Scientist: The target is a RidA family protein from Actinomycetes: MLGRVTIERSNPPALHATPGYHHVTKIRADELVMLAGQCPLQPSGELAKGGLTGQTEQVIQNILVALDAAGATPTDVVRTVIYVASPVREQLSAVWTQLNESPLAPAFTSASTLLGVAQLGFPGQLVEIDVTAAL

The starting nanobody is: QVQLQESGGGLVQPGGSLRLSCAASGSTSSINVVGWYRQAPGKQRELVAAISRLGYTFYADSVKGRFTISRDNAKNTVYLQMNSLKPEDTAVYYCTAWDREELREYWGQGTQVTVSS

The two are predicted to dock like this:
Amino acid sequence: MLGRVTIERSNPPALHATPGYHHVTKIRADELVMLAGQCPLQPSGELAKGGLTGQTEQVIQNILVALDAAGATPTDVVRTVIYVASPVREQLSAVWTQLNESPLAPAFTSASTLLGVAQLGFPGQLVEIDVTAAL
Amino acid sequence: QVQLQESGGGLVQPGGSLRLSCAASGSTSSINVVGWYRQAPGKQRELVAAISRLGYTFYADSVKGRFTISRDNAKNTVYLQMNSLKPEDTAVYYCTAWDREELREYWGQGTQVTVSS
């Protein structure tokens, strides 16, 4: 009846040191929760104000809403992919820092990928995040 | 190694205020996010507010403008000031803390908030 969820995060010593994520996230779980890529749109459909910082804050809020609706918490997250529409590495680093200083911080201890991209799908969109959780 | 103790719940009339406290003890140096969840009977737990080590805050839309999260580092305590309370705020409120080095989430036992005439 009861499923057991285990999430094991590890850094093999032969791989480079990381800024908070783990190289390997290994799970045993009953369910995968996959979120659609979360975009910086408010419930009204309007793009969040405040540039990259304000948009990242909106995406954090949207992920928390979606995880909560699925019965998951940030500690259940096992995989993230972070897309930033910027060619400037320092803007990617700023997003990473903002995420790790937010209520979503536990999610970014799992296997994570941070990418700069040329464009994202909504007009003016600067950030999008894919999240997978395990229950 | 971290213990969280909530306090400050109780019965209050609509429009009233309460301040919840979450005192942390034990090995707290690696705690980087403290939050409040609430759960009403028959409903899923929801995140209400959170504060990071550097002071970044998050609020659920349902409480923005009414609730304020803050911390007192000298007392290892996080507060949730709850103003303009409504019956739908009735729930058990849980303090949580994330330890970034242990990769562990700690939970308090909860404190009841009841908003009723």
């Amino acid at each position: 009846m009861l499923g057991r969820v285990t999430i094991e995060r590890s850094n093999p010593p032969a791989l480079h040191a990381t800024p908070g994520y783990h190289h390997v996230t290994k799970i045993r779980a009953d369910e995968l929760v996959m979120l659609a890529g979360q975009c910086p749109l408010q419930p009204s459909g309007e793009l969040a104000k405040g540039g990259l910082t304000g948009q990242t804050e909106q995406v954090i809020q949207n992920i928390l809403v979606a995880l909560d609706a699925a019965g998951a918490t940030p500690t259940d997250v096992v995989r993230t992919v972070i897309y930033v529409a910027s060619p400037v590495r320092e803007q990617l680093s700023a997003v990473w820092t903002q995420l790790n200083e937010s209520p979503l911080a536990p999610a970014f201890t799992s296997a994570s990928t941070l990418l700069g991209v040329a464009q994202l799908g909504f007009p003016g969109q600067l950030v999008e995040i894919d999240v997978t959780a395990a229950l | 190694q971290v213990q969280l103790q909530e306090s400050g719940g109780g019965l209050v009339q609509p429009g009233g205020s309460l301040r919840l406290s979450c005192a942390a003890s034990g090995s707290t140096s690696s705690i980087n996010v403290v939050g409040w969840y609430r759960q009403a009977p028959g409903k899923q737990r929801e995140l209400v507010a959170a504060i990071s080590r550097l002071g970044y805050t998050f609020y659920a839309d349902s409480v923005k403008g009414r609730f304020t999260i803050s911390r007192d580092n000298a007392k290892n305590t996080v507060y949730l000031q709850m103003n303009s309370l409504k019956p739908e705020d009735t729930a058990v409120y849980y303090c949580t803390a994330w330890d970034r080095e242990e990769l562990r989430e700690y939970w308090g036992q909860g404190t009841q908030v009841t908003v009723s005439s």

Where do they meet?

Colleague: All structures and binding effects here are computed, not measured. Numbering runs sequentially along each chain. The binder's CDR1 and CDR2 loops gather around target Glu101 and Pro103, with CDR2 extending to the helix bearing Gln61 and Leu64. CDR3 reaches target Arg9, His22, Thr75, Pro106 and Thr109.

Scientist: What happens with Ser52Asn and Tyr59Asn in the binder's CDR2?

Colleague: Ser52 hydrogen-bonds to the backbone of target Glu101, while Tyr59 has no consistent contact. The modelled interaction gets far weaker, with no reliable binding arrangement. Asparagine may fit that backbone bond poorly, though either swap could be responsible.

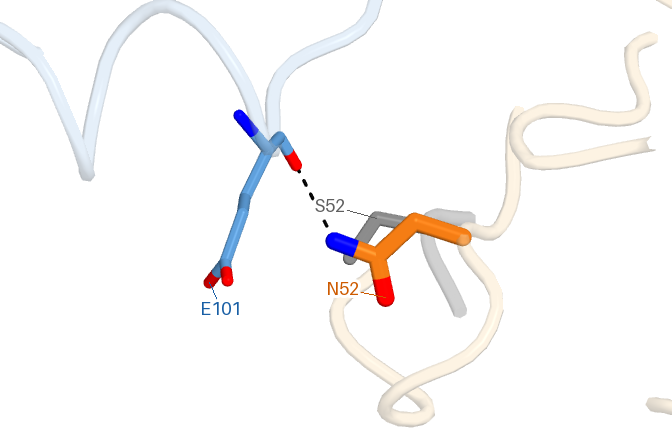
Ser52Asn beside target Glu101, with the old side chain gray, the new one orange and the target blue. Only one of the repeated predictions is pictured each time, with dashes for its possible hydrogen bonds; only those that persist from model to model count as bonds in the text.

Scientist: And Phe58Thr with Leu103Thr?

Colleague: Phe58 rests against target Gln61, Leu64 and Pro103, and Leu103 against target Arg9, His22 and Thr109. This candidate's modelled interaction is much weaker, and its placement uncertain. Small, polar threonines probably sacrifice nonpolar packing.

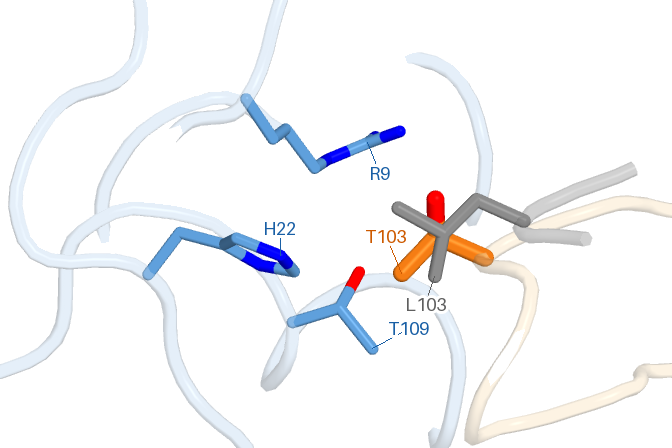
Leu103Thr beside target Arg9, His22 and Thr109.

Scientist: What about Val33Tyr and Glu105Thr?

Colleague: Val33 in CDR1 touches target Pro103, and Glu105 in CDR3 touches target Thr75. The swaps greatly weaken the modelled interaction, leaving no trustworthy contacts. Tyrosine may be too large for the space against the proline.

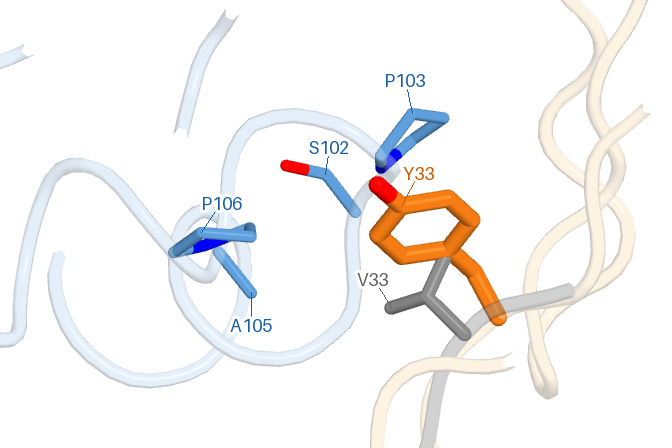
Val33Tyr among target Ser102, Pro103, Ala105 and Pro106.

Scientist: Suppose Val33Tyr comes with Ser52His.

Colleague: That changes the partners of target Pro103 and the Glu101 backbone together. Again the modelled interaction is far weaker, without a dependable pose. Two new rings could crowd this short stretch of target.

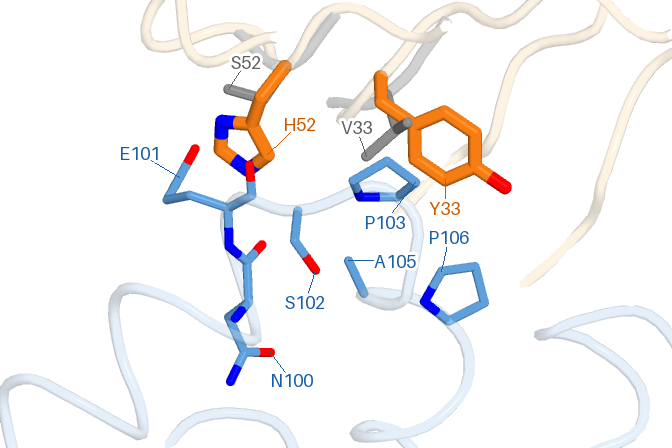
Val33Tyr and Ser52His overlaid on the earlier pose, near target Glu101 and Pro103.

Scientist: Ser52Trp and Glu105Arg?

Colleague: The original residues meet the target's Glu101 backbone and Thr75, respectively. A much weaker modelled interaction results, with the binder's position unresolved. Tryptophan's bulk is a plausible cause, as is the charge reversal.

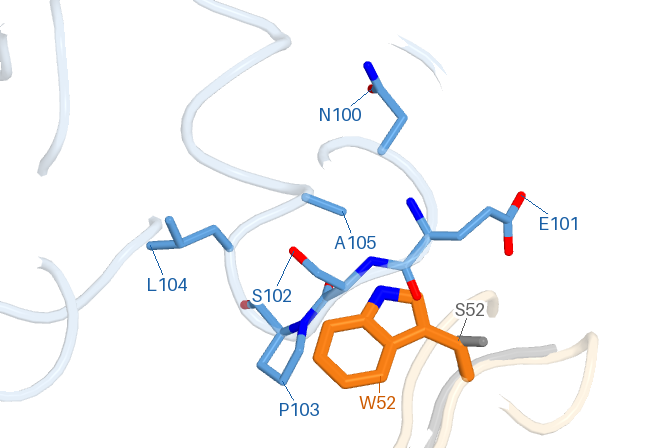
Ser52Trp overlaid on the earlier pose, near target Asn100 through Ala105.

Scientist: How do Asn32Lys and Leu103Val fare?

Colleague: Asn32 in CDR1 grazes target Asn100 and Ala105, and Leu103 lies against target Arg9, His22 and Thr109. The modelled interaction gets far stronger, making this the current lead. Lys32 only brushes Asn100, and Val103 keeps Arg9 and Thr109 but leaves His22. Elsewhere, binder Trp98 gains target Ala105 and Thr109, and framework Leu47 gains target Asp68. Valine, shorter but still nonpolar, may let its neighbors settle closer, although neither swap is tested alone.

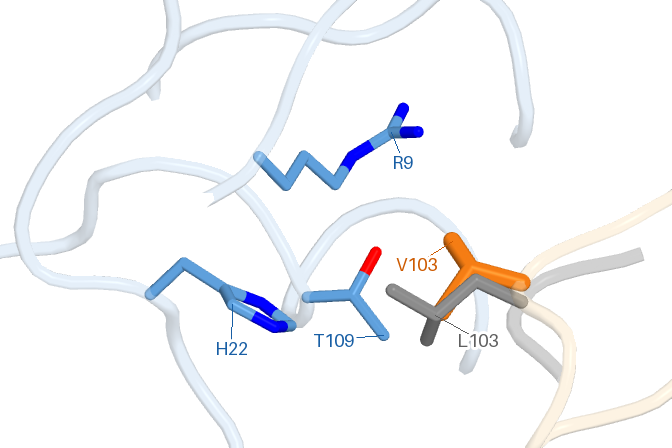
Leu103Val beside target Arg9, His22 and Thr109.

Scientist: From that lead, what do Ser52Tyr and Phe58Met do?

Colleague: Here Ser52 bonds to target Glu101 and nestles against Ser102 and Pro103, while Phe58 covers target Gln61, Leu64 and Val65. The modelled interaction becomes much weaker, and no clear pose emerges. Tyrosine probably overfills serine's space, and flexible methionine may substitute poorly for a flat ring.

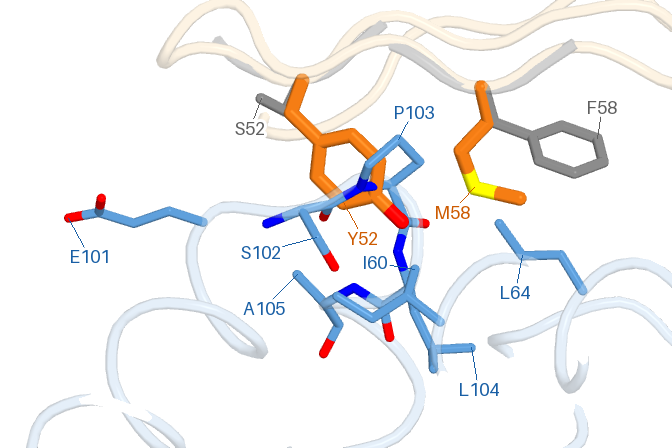
Phe58Met and Ser52Tyr overlaid on the earlier pose, near target Leu64, Glu101 and Pro103.

Scientist: And Tyr56Phe with Trp98Phe?

Colleague: Tyr56 in CDR2 leans on target Glu101, and Trp98 in CDR3 on target Thr75, Ala105, Pro106 and Thr109. Together the swaps leave the modelled interaction far weaker. One removes a hydroxyl and the other shrinks a ring system, but without reliable contacts the cause is unclear.

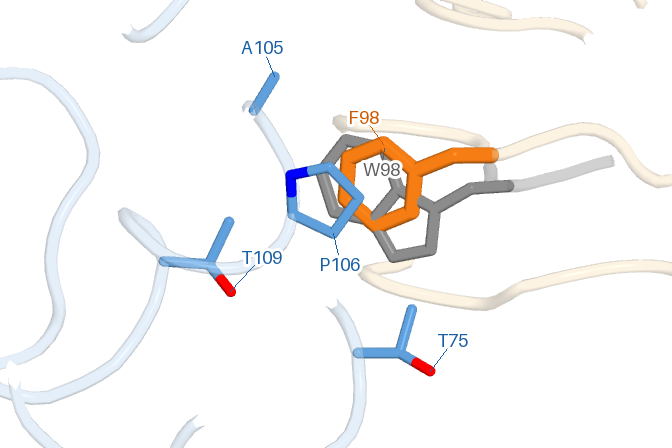
Trp98Phe among target Thr75, Ala105, Pro106 and Thr109.

Scientist: What about Tyr56His and Phe58Ile?

Colleague: Tyr56 meets target Glu101, and Phe58 the target helix around Leu64. The modelled interaction weakens sharply, and the binder cannot be placed with confidence. Branched isoleucine may cover the helix less well, though histidine could also contribute.

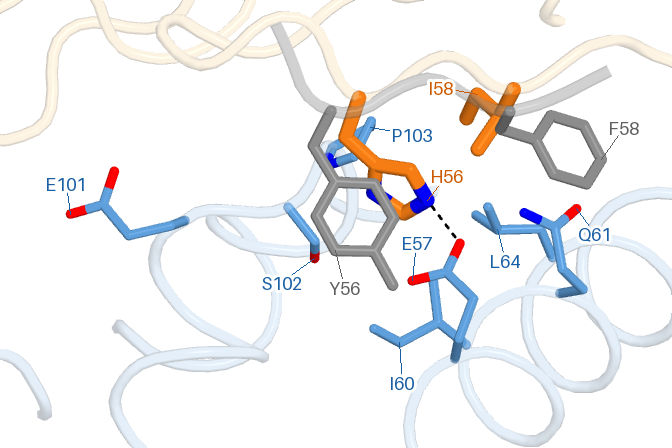
Tyr56His and Phe58Ile near target Gln61, Leu64, Glu101 and Pro103.

Scientist: Tyr56Glu and Glu105Tyr?

Colleague: Tyr56 touches target Glu101, and in the current lead Glu105 hydrogen-bonds to target Thr75. This pair gives a far weaker modelled interaction and no settled pose. The new glutamate may repel Glu101, while tyrosine may disrupt the Thr75 bond.

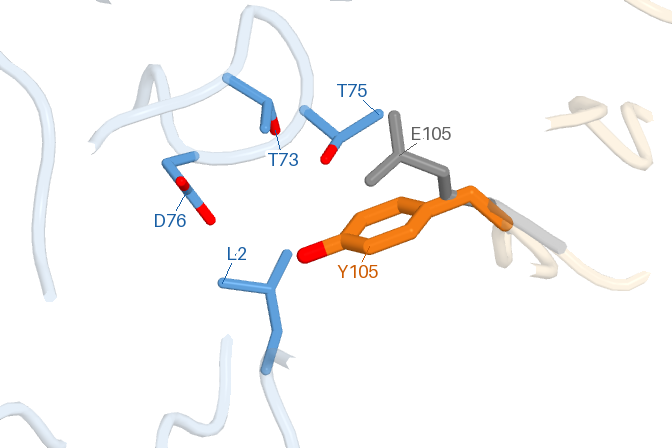
Glu105Tyr overlaid on the earlier pose, near target Thr73, Thr75 and Asp76.

Scientist: How about Arg100Tyr and Val103Tyr in CDR3?

Colleague: Arg100 hydrogen-bonds to the backbone of target Gly20, and Val103 sits against target Arg9 and Thr109. The modelled interaction is much weaker, with uncertain geometry. A large ring may not fit where valine does, or losing arginine may matter.

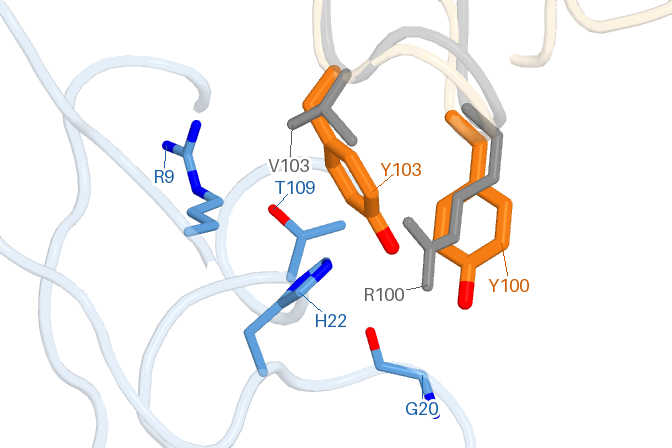
Arg100Tyr and Val103Tyr overlaid on the earlier pose, near target Arg9, Gly20, His22 and Thr109.

Scientist: And Trp98Phe with Arg100Lys?

Colleague: Trp98 spans target Thr75, Ala105, Pro106 and Thr109, while Arg100 holds target Gly20. The modelled interaction gets stronger, and this candidate becomes the current lead. Phe98 keeps all those partners except Ala105, Lys100 makes no lasting contact, and binder Glu105 gains a hydrogen bond to target Thr73. CDR3 may seat better as a whole. Since Trp98Phe is tolerated here, its earlier setback probably reflects Tyr56Phe or that particular combination.

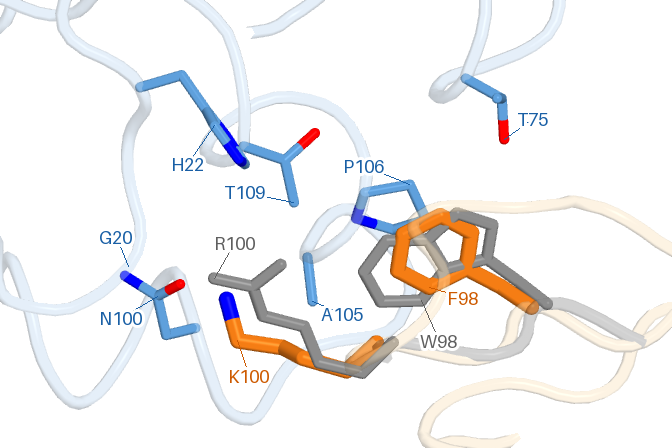
Trp98Phe and Arg100Lys near target Gly20, Thr75, Pro106 and Thr109.

Scientist: What follows from Leu54Ala and Tyr56Ser?

Colleague: Both original CDR2 residues lie against target Glu101. A stronger modelled interaction follows, so both swaps join the current lead. Ala54 still meets Glu101, and Ser56 skims target Glu57, Glu101, Ser102 and Pro103. Binder Glu46 is no longer close to target Asp68, so smaller side chains may allow an adjustment that eases repulsion between those acids.

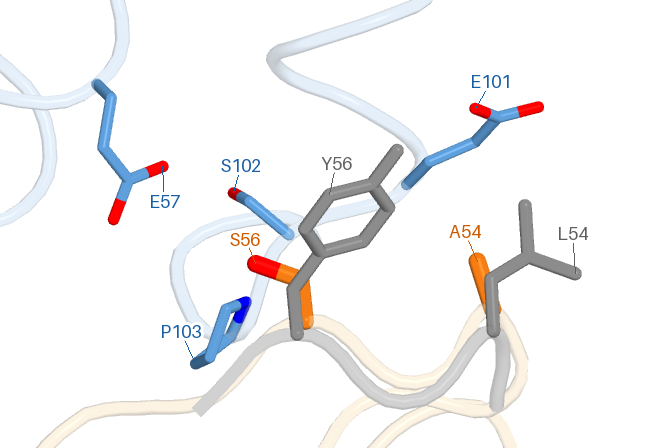
Tyr56Ser and Leu54Ala near target Glu57, Glu101, Ser102 and Pro103.

Scientist: Ser52Thr and Phe58His?

Colleague: Ser52 bonds to target Glu101 and touches Ser102, while Phe58 covers target Gln61, Leu64, Val65 and Pro103. The modelled interaction gets far weaker. Thr52 keeps the bond and adds Pro103, but His58 loses Gln61 and Val65. Binder Ala54 leaves Glu101, binder Thr57 loses its backbone bond to Gln61, and binder Glu46 again approaches target Asp68. This suggests that the smaller, more polar ring suits the helix poorly, without clearing threonine.

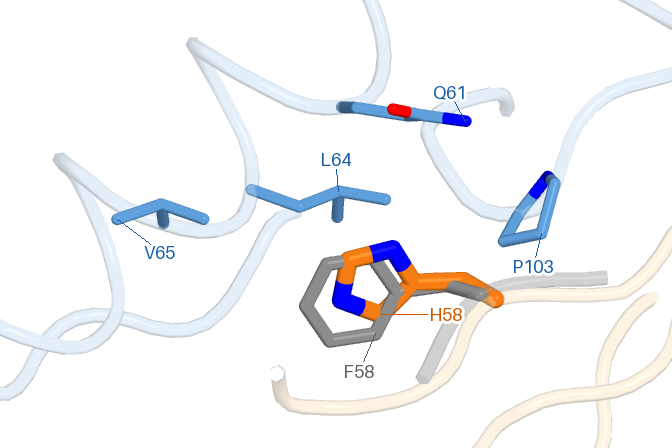
Phe58His beside target Gln61, Leu64, Val65 and Pro103.

Scientist: And Ala50Trp with Ser56Arg?

Colleague: Ala50 in CDR2 rests on target Pro103, and Ser56 lightly touches target Glu57 and Glu101 through Pro103. The modelled interaction comes out much weaker. Trp50 contacts target Glu101 through Pro103, Arg56 grazes target Gln98 and Glu101, and the binder shifts. Its Leu47 and Ser52 gain packing, but Val33 loses target Pro103, framework Tyr37 loses target Thr73, and framework Gln44 loses its bond to the target's Asp68 backbone. Tryptophan may act as a wedge.

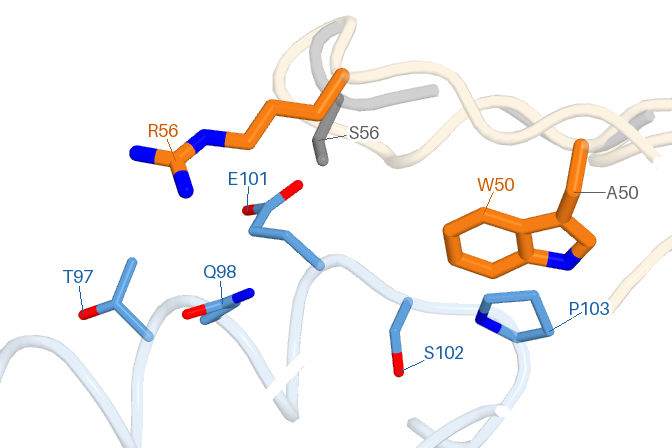
Ser56Arg and Ala50Trp near target Gln98, Glu101 and Pro103, with the old binder overlaid on the new pose.

Scientist: Which design is best overall?

Colleague: The one carrying Asn32Lys, Leu54Ala, Tyr56Ser, Trp98Phe, Arg100Lys and Leu103Val, whose modelled interaction is far stronger than the starting nanobody's: QVQLQESGGGLVQPGGSLRLSCAASGSTSSIKVVGWYRQAPGKQRELVAAISRAGSTFYADSVKGRFTISRDNAKNTVYLQMNSLKPEDTAVYYCTAFDKEEVREYWGQGTQVTVSS

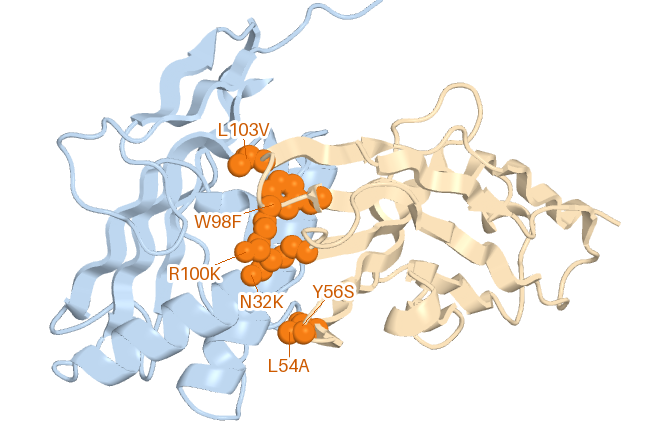
The final complex, with the target pale blue, the binder pale orange and the changed side chains as orange spheres.

Scientist: So what does this target want from a binder?

Colleague: The predictions favor compact residues around target Glu101 and Pro103: nonpolar Val33, Ala50 and Ala54, plus Ser52 for the backbone hydrogen bond. Binder position 56 fares well with serine or tyrosine, both bearing hydroxyls, and Phe58 supplies a nonpolar ring against the target's Leu64 helix.

In CDR3, they favor aromatic Phe98 against target Thr75, Pro106 and Thr109, small nonpolar Val103 against target Arg9 and Thr109, and Glu105 bonding to target Thr73. Framework Tyr37, Gln44 and Leu47 extend the interface.

They disfavor bulk at binder positions 33, 50, 52 and 103, replacing Phe58 or Glu105, and acids near target Asp68 or Glu101. Because the swaps come in pairs, each single-position preference remains an inference.